# Mutations in a minibinder directed against ribonuclease VapC

The target was the bacterial ribonuclease VapC: MAHARLRCSASASRTGQSRANHPRRPRRGPGRVSLYVDSSALLKRYIDEPGSAAAVEWLESDSDLITGRHTLVEVRRNLARLLRAPELARVKRAFGADLGSFGIVELDAATCELAATIAETSRVRSLDALHLGAAHRVGGSAIGFLTFDLLQAQAARALGFSVVGA

The starting binder was: REEEDEDDRASEREALEFMRPIYKRFFNLMREGGDPELAREVSDAFDELLRGGGSAEARLDFVDSIVDIFERHQRRQRRRRRR

A model of the two together, with the target as the first chain:
Amino acid sequence: MAHARLRCSASASRTGQSRANHPRRPRRGPGRVSLYVDSSALLKRYIDEPGSAAAVEWLESDSDLITGRHTLVEVRRNLARLLRAPELARVKRAFGADLGSFGIVELDAATCELAATIAETSRVRSLDALHLGAAHRVGGSAIGFLTFDLLQAQAARALGFSVVGA
Amino acid sequence: REEEDEDDRASEREALEFMRPIYKRFFNLMREGGDPELAREVSDAFDELLRGGGSAEARLDFVDSIVDIFERHQRRQRRRRRR
């Protein structure tokens, strides 16, 4: 396995301002102030696969990184499938530390209702639809969506997100 | 050339077709949930999206609006039940 630790970001940008999770900090341009990260994109920081270099660059940017609560489950499951005990333990600790710097969106009824409708009427999988629903809960007009999955990217673009990765 | 403006409009029309089931589901949730005024707000938001041509920003604003309306519906439902 590649040295995932060597590519871990300098820290996610979190200012010490009160209201650190304030979604409406205006900027001059639209942008990368908030970046929603889906699980497959985040996994690329820890598992070397196509797109890992690009994923790390986005994850090390000066964006506020945000993901859904279910990302914990998805990434931990995949790490356990792909890595063996001594390496698994180290990478799980790194992931836990990194996730502590993310804004986490809880999956509430509005998120689930939106996700269910998307999953019923498109080809995205249920967990991917939950990422799309969670991204809307962040708020603000300039939210990027980091994914490397083509169907997810297509759905995110249709919803109006600025997609990076794919 | 002028054909690129038509491609952009076609892409936005396809995105609007992605949005239509979302509109219908939330409209029906409000109406069937006993909040016809909130259903009207959902319909008005979709009409606004259509008048704006369906730009990416307008699509995000539409979804944000219907989520906010849904949250108001949920608060009304909780008050009615008081459980």

All structures and effects on binding described here were computational predictions, not measurements.

## Met19→Leu, Ala56→Gln and Phe70→Tyr

Applied to the starting binder, these mutations were predicted to be neutral for binding, and it remained the incumbent. In binder helix 1, Leu19 only grazed the target's Leu159, on which methionine had rested. In helix 3, Gln56 added hydrogen bonds to the target's Ser162 and Gly160 backbone, while Tyr70 kept a ring against target Ala109 and Ala110 and reached Glu113. The new contacts brought no net advantage.

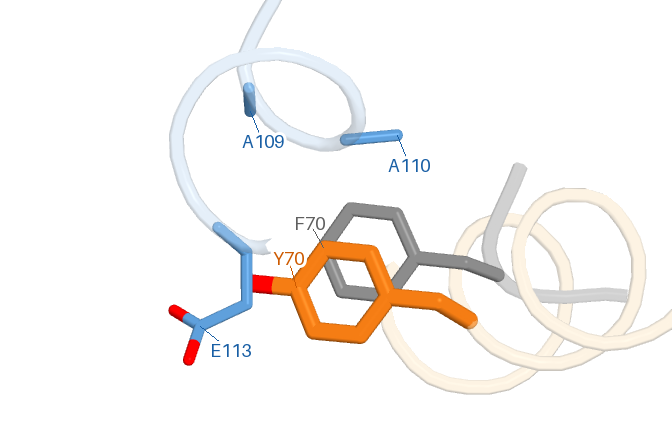
Phe70→Tyr beside target Ala109, Ala110 and Glu113, with the old side chain gray, the new one orange and target residues blue. Here and below, any dashes link polar atoms that lie close in one sampled model; a bond that most other predictions lack is treated as absent in the text.

## Ser11→Glu and Leu60→Ser

Under this variant, interaction was expected to be strongly disfavoured, and no reliable binding arrangement emerged. Binder Ser11 had made no lasting contact, whereas Leu60 had lain against the target's Gly160 and Phe161. Losing that hydrophobic cover was a plausible, though unisolated, cause.

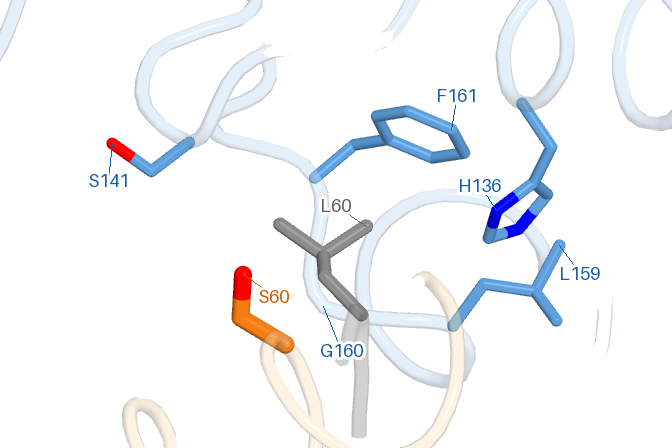
Leu60→Ser, overlaid on the earlier pose, near target His136, Ser141, Leu159, Gly160 and Phe161.

## Phe18→Leu, Arg59→Thr and Phe70→Leu

Relative to the incumbent, this trio was likely to be highly detrimental, and the binder could not be placed with confidence. Its Phe18 had nestled among target Ile118, Ala155, Ala158 and Leu159, Arg59 had hydrogen-bonded to the backbone of target Arg157 and Ala158, and Phe70 had covered target Ala109 and Ala110. The smaller replacements might each have fallen short of these partners.

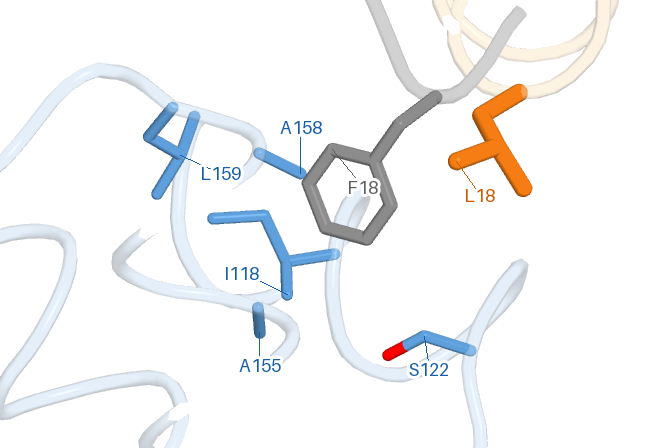
Phe18→Leu, overlaid on the earlier pose, among target Ile118, Ser122, Ala155, Ala158 and Leu159.

## Leu60→Phe, Phe70→Asp and Glu71→Pro

In terms of predicted binding, this variant was a large step backward, with no dependable complex. Asp70 substituted a charge for the ring that had faced two target alanines. Pro71 removed the carboxylate that had paired with target Arg137 and could have distorted helix 3. Any effect of the binder's larger Phe60 was inseparable from these changes.

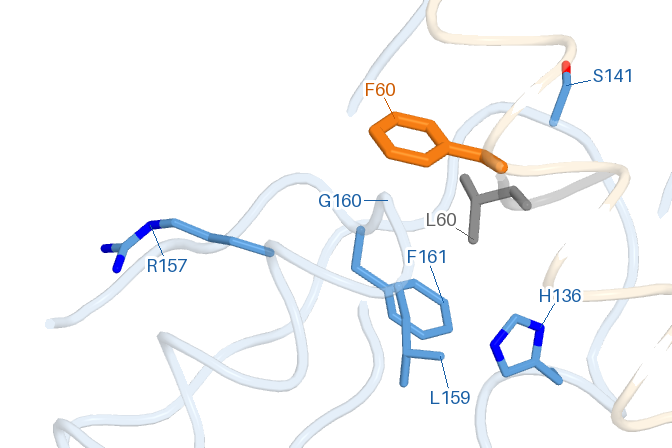
Leu60→Phe, overlaid on the earlier pose, near target His136, Ser141, Arg157, Leu159, Gly160 and Phe161.

## Phe26→Tyr and Leu60→Ser

Per the model, this pair probably lowered affinity sharply, leaving the binder's position unresolved. Tyr26 added a hydroxyl to a helix 1 ring that had leaned on target Glu113 and Leu114, and Ser60 again removed hydrophobic bulk. Two nonpolar contacts were thus made more polar at once.

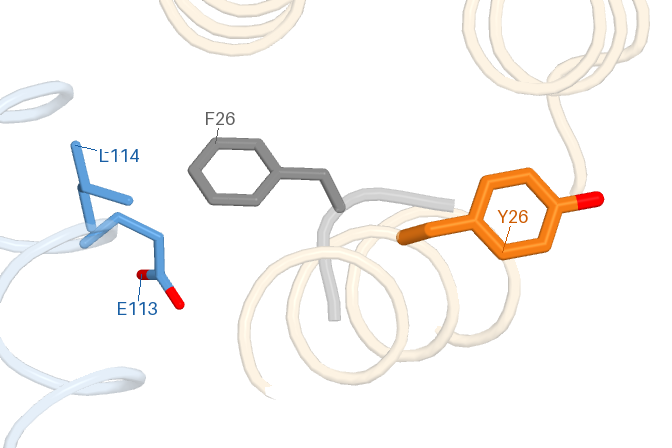
Phe26→Tyr, overlaid on the earlier pose, beside target Glu113 and Leu114.

## Ser11→Glu and Val67→Leu

This mutant looked like an improvement in predicted binding and became the incumbent, carrying both mutations forward. In helix 3, Val67 had touched the target's Arg137; the longer Leu67 instead reached target Ala110 and Leu114, more natural partners for a hydrocarbon side chain. Glu11, like the serine, made no steady contact, so leucine was the likelier contributor, although it was not tested alone.

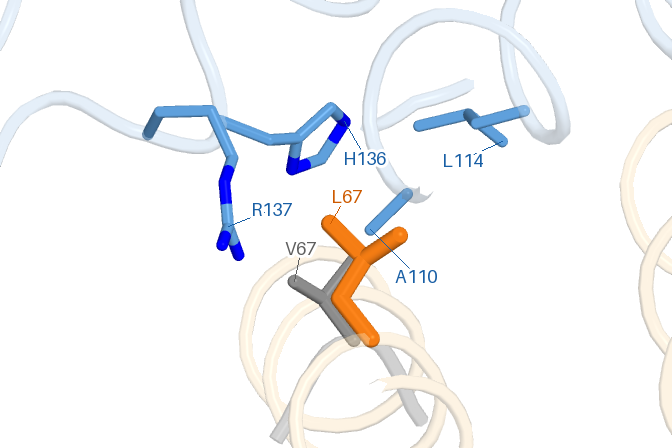
Val67→Leu among target Ala110, Leu114, His136 and Arg137.

## Phe26→Tyr, Met30→Ala and Leu60→Ser

Applied to the new incumbent, these mutations were predicted to be very detrimental. Tyr26 exchanged its packing against target Leu114 for a hydrogen bond to that residue's backbone. Ser60 left target Gly160 and Phe161 and bonded to the backbone of target Ser141. Binder position 30 made no persistent contact in either form. The new polar bonds apparently did not repay the lost nonpolar packing.

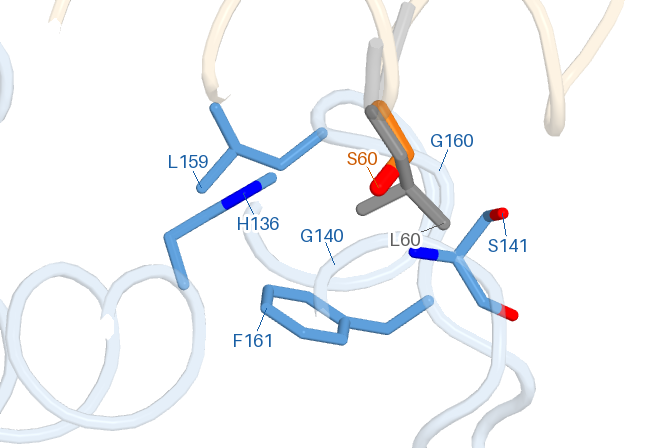
Leu60→Ser near target His136, Gly140, Ser141, Leu159, Gly160 and Phe161.

## Ala56→Gln, Leu60→Ser and Asp64→Ser

Under this variant, modelled binding was essentially unaffected, and the incumbent stood. Ser60 again bonded to the target's Ser141 backbone but now retained contact with Gly160. Gln56 added a hydrogen bond to the backbone of target Phe161, and Ser64, like the aspartate, merely brushed the target. Serine at position 60 was therefore tolerable in some company, perhaps because glutamine secured the same target loop.

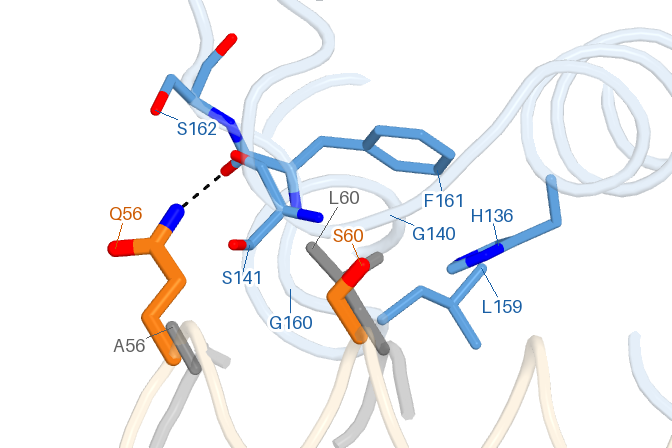
Leu60→Ser and Ala56→Gln near target His136, Gly140, Ser141, Leu159, Gly160, Phe161 and Ser162.

## Met19→Leu, Leu60→Phe and Glu71→Asp

These mutations were likely to be beneficial relative to the incumbent, and all were carried forward. Phe60 kept leucine's contacts with target Gly160 and Phe161 and extended to His136 and Ile143, suggesting that the larger ring filled the site better. Leu19 lost most of methionine's contact with target Leu159. Asp71 preserved both the salt bridge to target Arg137 and the like-charge proximity to target Asp108. Phe60 offered the clearest explanation, though it was not isolated, and its earlier poor showing probably reflected the accompanying mutations.

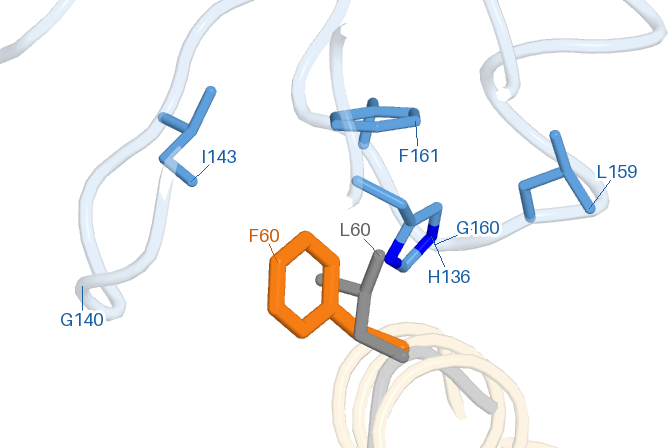
Leu60→Phe among target His136, Gly140, Ile143, Leu159, Gly160 and Phe161.

## Glu11→Met and Val63→Gly

For predicted binding, this pair was a major setback, yielding no trustworthy placement. Binder Glu11 had only skimmed target Arg157, but Val63 had rested on target His136. Glycine removed that side chain and tends to loosen helices, making it the more plausible culprit.

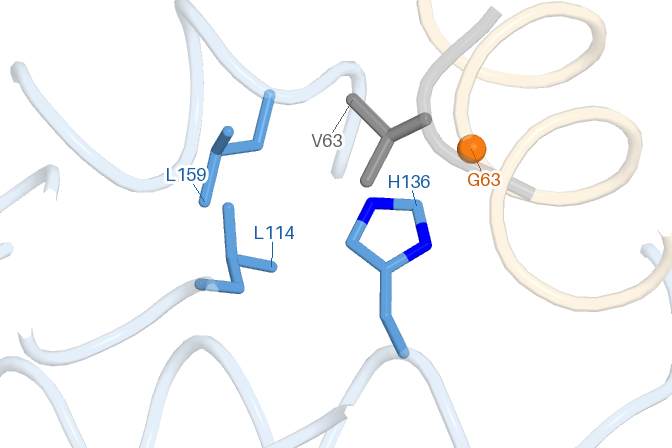
Val63→Gly, overlaid on the earlier pose, near target Leu114, His136 and Leu159.

## Asn28→Asp and Phe60→Leu

According to the model, these mutations probably reduced affinity greatly, and no convincing complex formed. Binder Asn28 had lacked stable target contact, while Leu60 gave up the ring that had reached target His136 and Ile143. Since leucine had served in earlier incumbents, the contacts alone did not explain so large a loss.

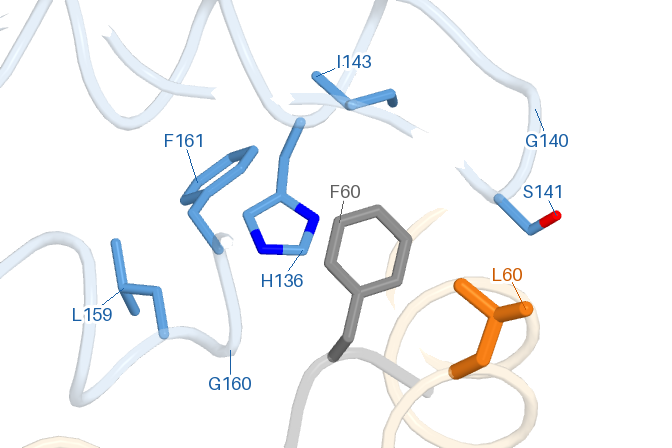
Phe60→Leu, overlaid on the earlier pose, near target His136, Gly140, Ser141, Ile143, Leu159, Gly160 and Phe161.

## Val63→Gln and Phe70→Asn

This mutant looked far worse in the prediction. Gln63 kept valine's contact with target His136 and added Leu159, but the small, polar Asn70 abandoned target Ala109 and Ala110 and scarcely met Glu113. Helix 1 contacts also shifted: binder Phe18 left target Ile118, binder Ile22 left target Leu114, and binder Arg25 switched its salt bridge from target Glu113 to Glu120.

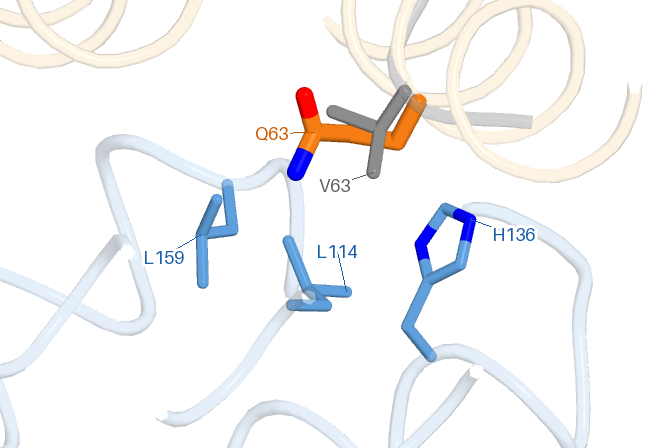
Val63→Gln near target Leu114, His136 and Leu159, with the old binder overlaid on the new pose.

## Ala15→Arg and Phe60→Tyr

Applied to the incumbent, this pair was predicted to harm binding severely, and the docking became uncertain. Arg15 introduced a long, charged side chain where alanine had sat against target Ala158. Tyr60 added a hydroxyl to a ring seated among largely nonpolar target groups. Either could have crowded the interface.

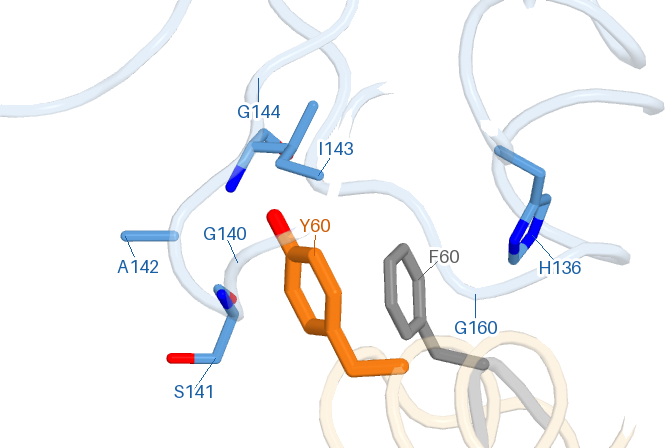
Phe60→Tyr, overlaid on the earlier pose, near target His136, Gly140, Ser141, Ala142, Ile143, Gly144 and Gly160.

## Phe26→Leu and Gln74→Trp

Under this variant, interaction was predicted to be disfavoured. Trp74 leaned on target Ala109, which glutamine had only grazed, but Leu26 moved from target Glu113 and Leu114 to Thr117. Binder Phe18 also lost target Ile118 and Leu159, suggesting that the ring at position 26 had helped to seat helix 1.

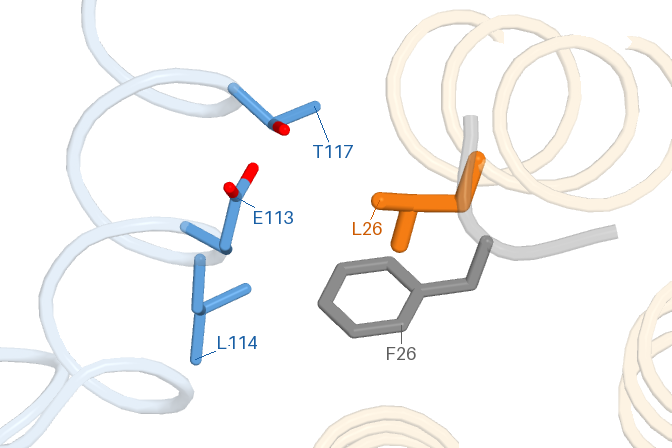
Phe26→Leu beside target Glu113, Leu114 and Thr117.

## Pro21→Ala and Asp64→His

Compared with the incumbent, these mutations were likely to be detrimental to binding. Ala21 touched target Thr121 as proline had, and His64 stayed as marginal to target His136 as aspartate had been. The contacts offered no clear explanation.

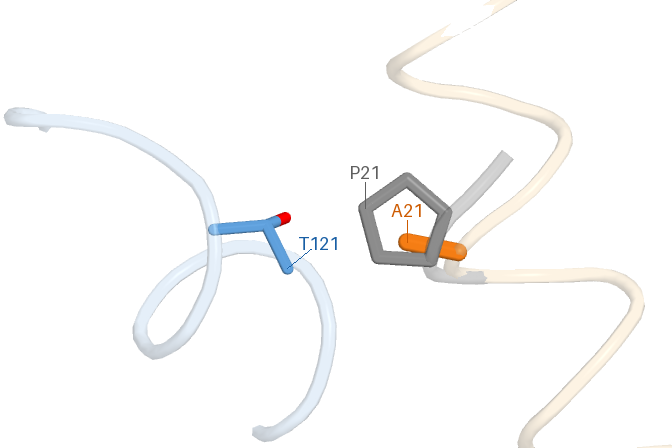
Pro21→Ala beside target Thr121.

## Leu29→Met and Phe70→Asp

In modelled binding, this variant fell far behind the incumbent. Met29 retained leucine's contact with target Glu113. Asp70 lost target Ala109 and Ala110 and lay against Glu113, bringing like charges together. Helix 1 contacts rearranged just as they had with Asn70, suggesting that the ring at position 70 helped to orient the whole binder.

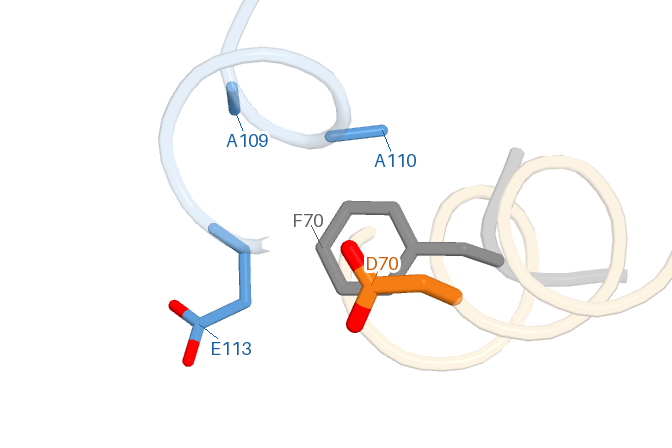
Phe70→Asp beside target Ala109, Ala110 and Glu113.

## The final design and the target's preferences

The best design combined Ser11→Glu, Met19→Leu, Leu60→Phe, Val67→Leu and Glu71→Asp. It was predicted to bind better than the starting binder, through a confidently modelled interface.

Its sequence was: REEEDEDDRAEEREALEFLRPIYKRFFNLMREGGDPELAREVSDAFDELLRGGGSAEARFDFVDSILDIFDRHQRRQRRRRRR

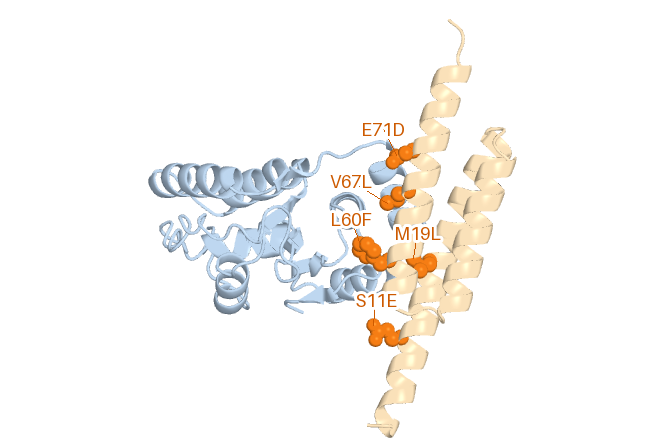
The final complex, with the target pale blue, the binder pale orange and side chains that differ from the start as orange spheres.

The predictions favoured a largely hydrophobic face spanning binder helices 1 and 3. In helix 1, this meant a small residue at position 15 against target Ala158, Phe18 among target Ile118, Ala155, Ala158 and Leu159, and Ile22 and Phe26 against target Leu114. In helix 3, it meant Phe60 between target His136, Ile143 and Phe161, Val63 on target His136, Leu67 against target Ala110 and Leu114, and an aromatic ring at position 70 over target Ala109 and Ala110. The favoured designs also kept three polar links: binder Arg25 to target Glu113, binder Arg59 to the target's Arg157 and Ala158 backbone, and an acidic binder residue at position 71 to target Arg137.

The predictions disfavoured variants with small or nonaromatic residues at position 70, replacements for Phe18 or Phe26, arginine at 15, tyrosine at 60, or glycine or proline at the tested sites in helix 3. Serine at 60 was tolerated only alongside Gln56 and Ser64, and added hydrogen bonds brought no evident net gain. Because every variant combined mutations, these preferences remained inferences about individual positions.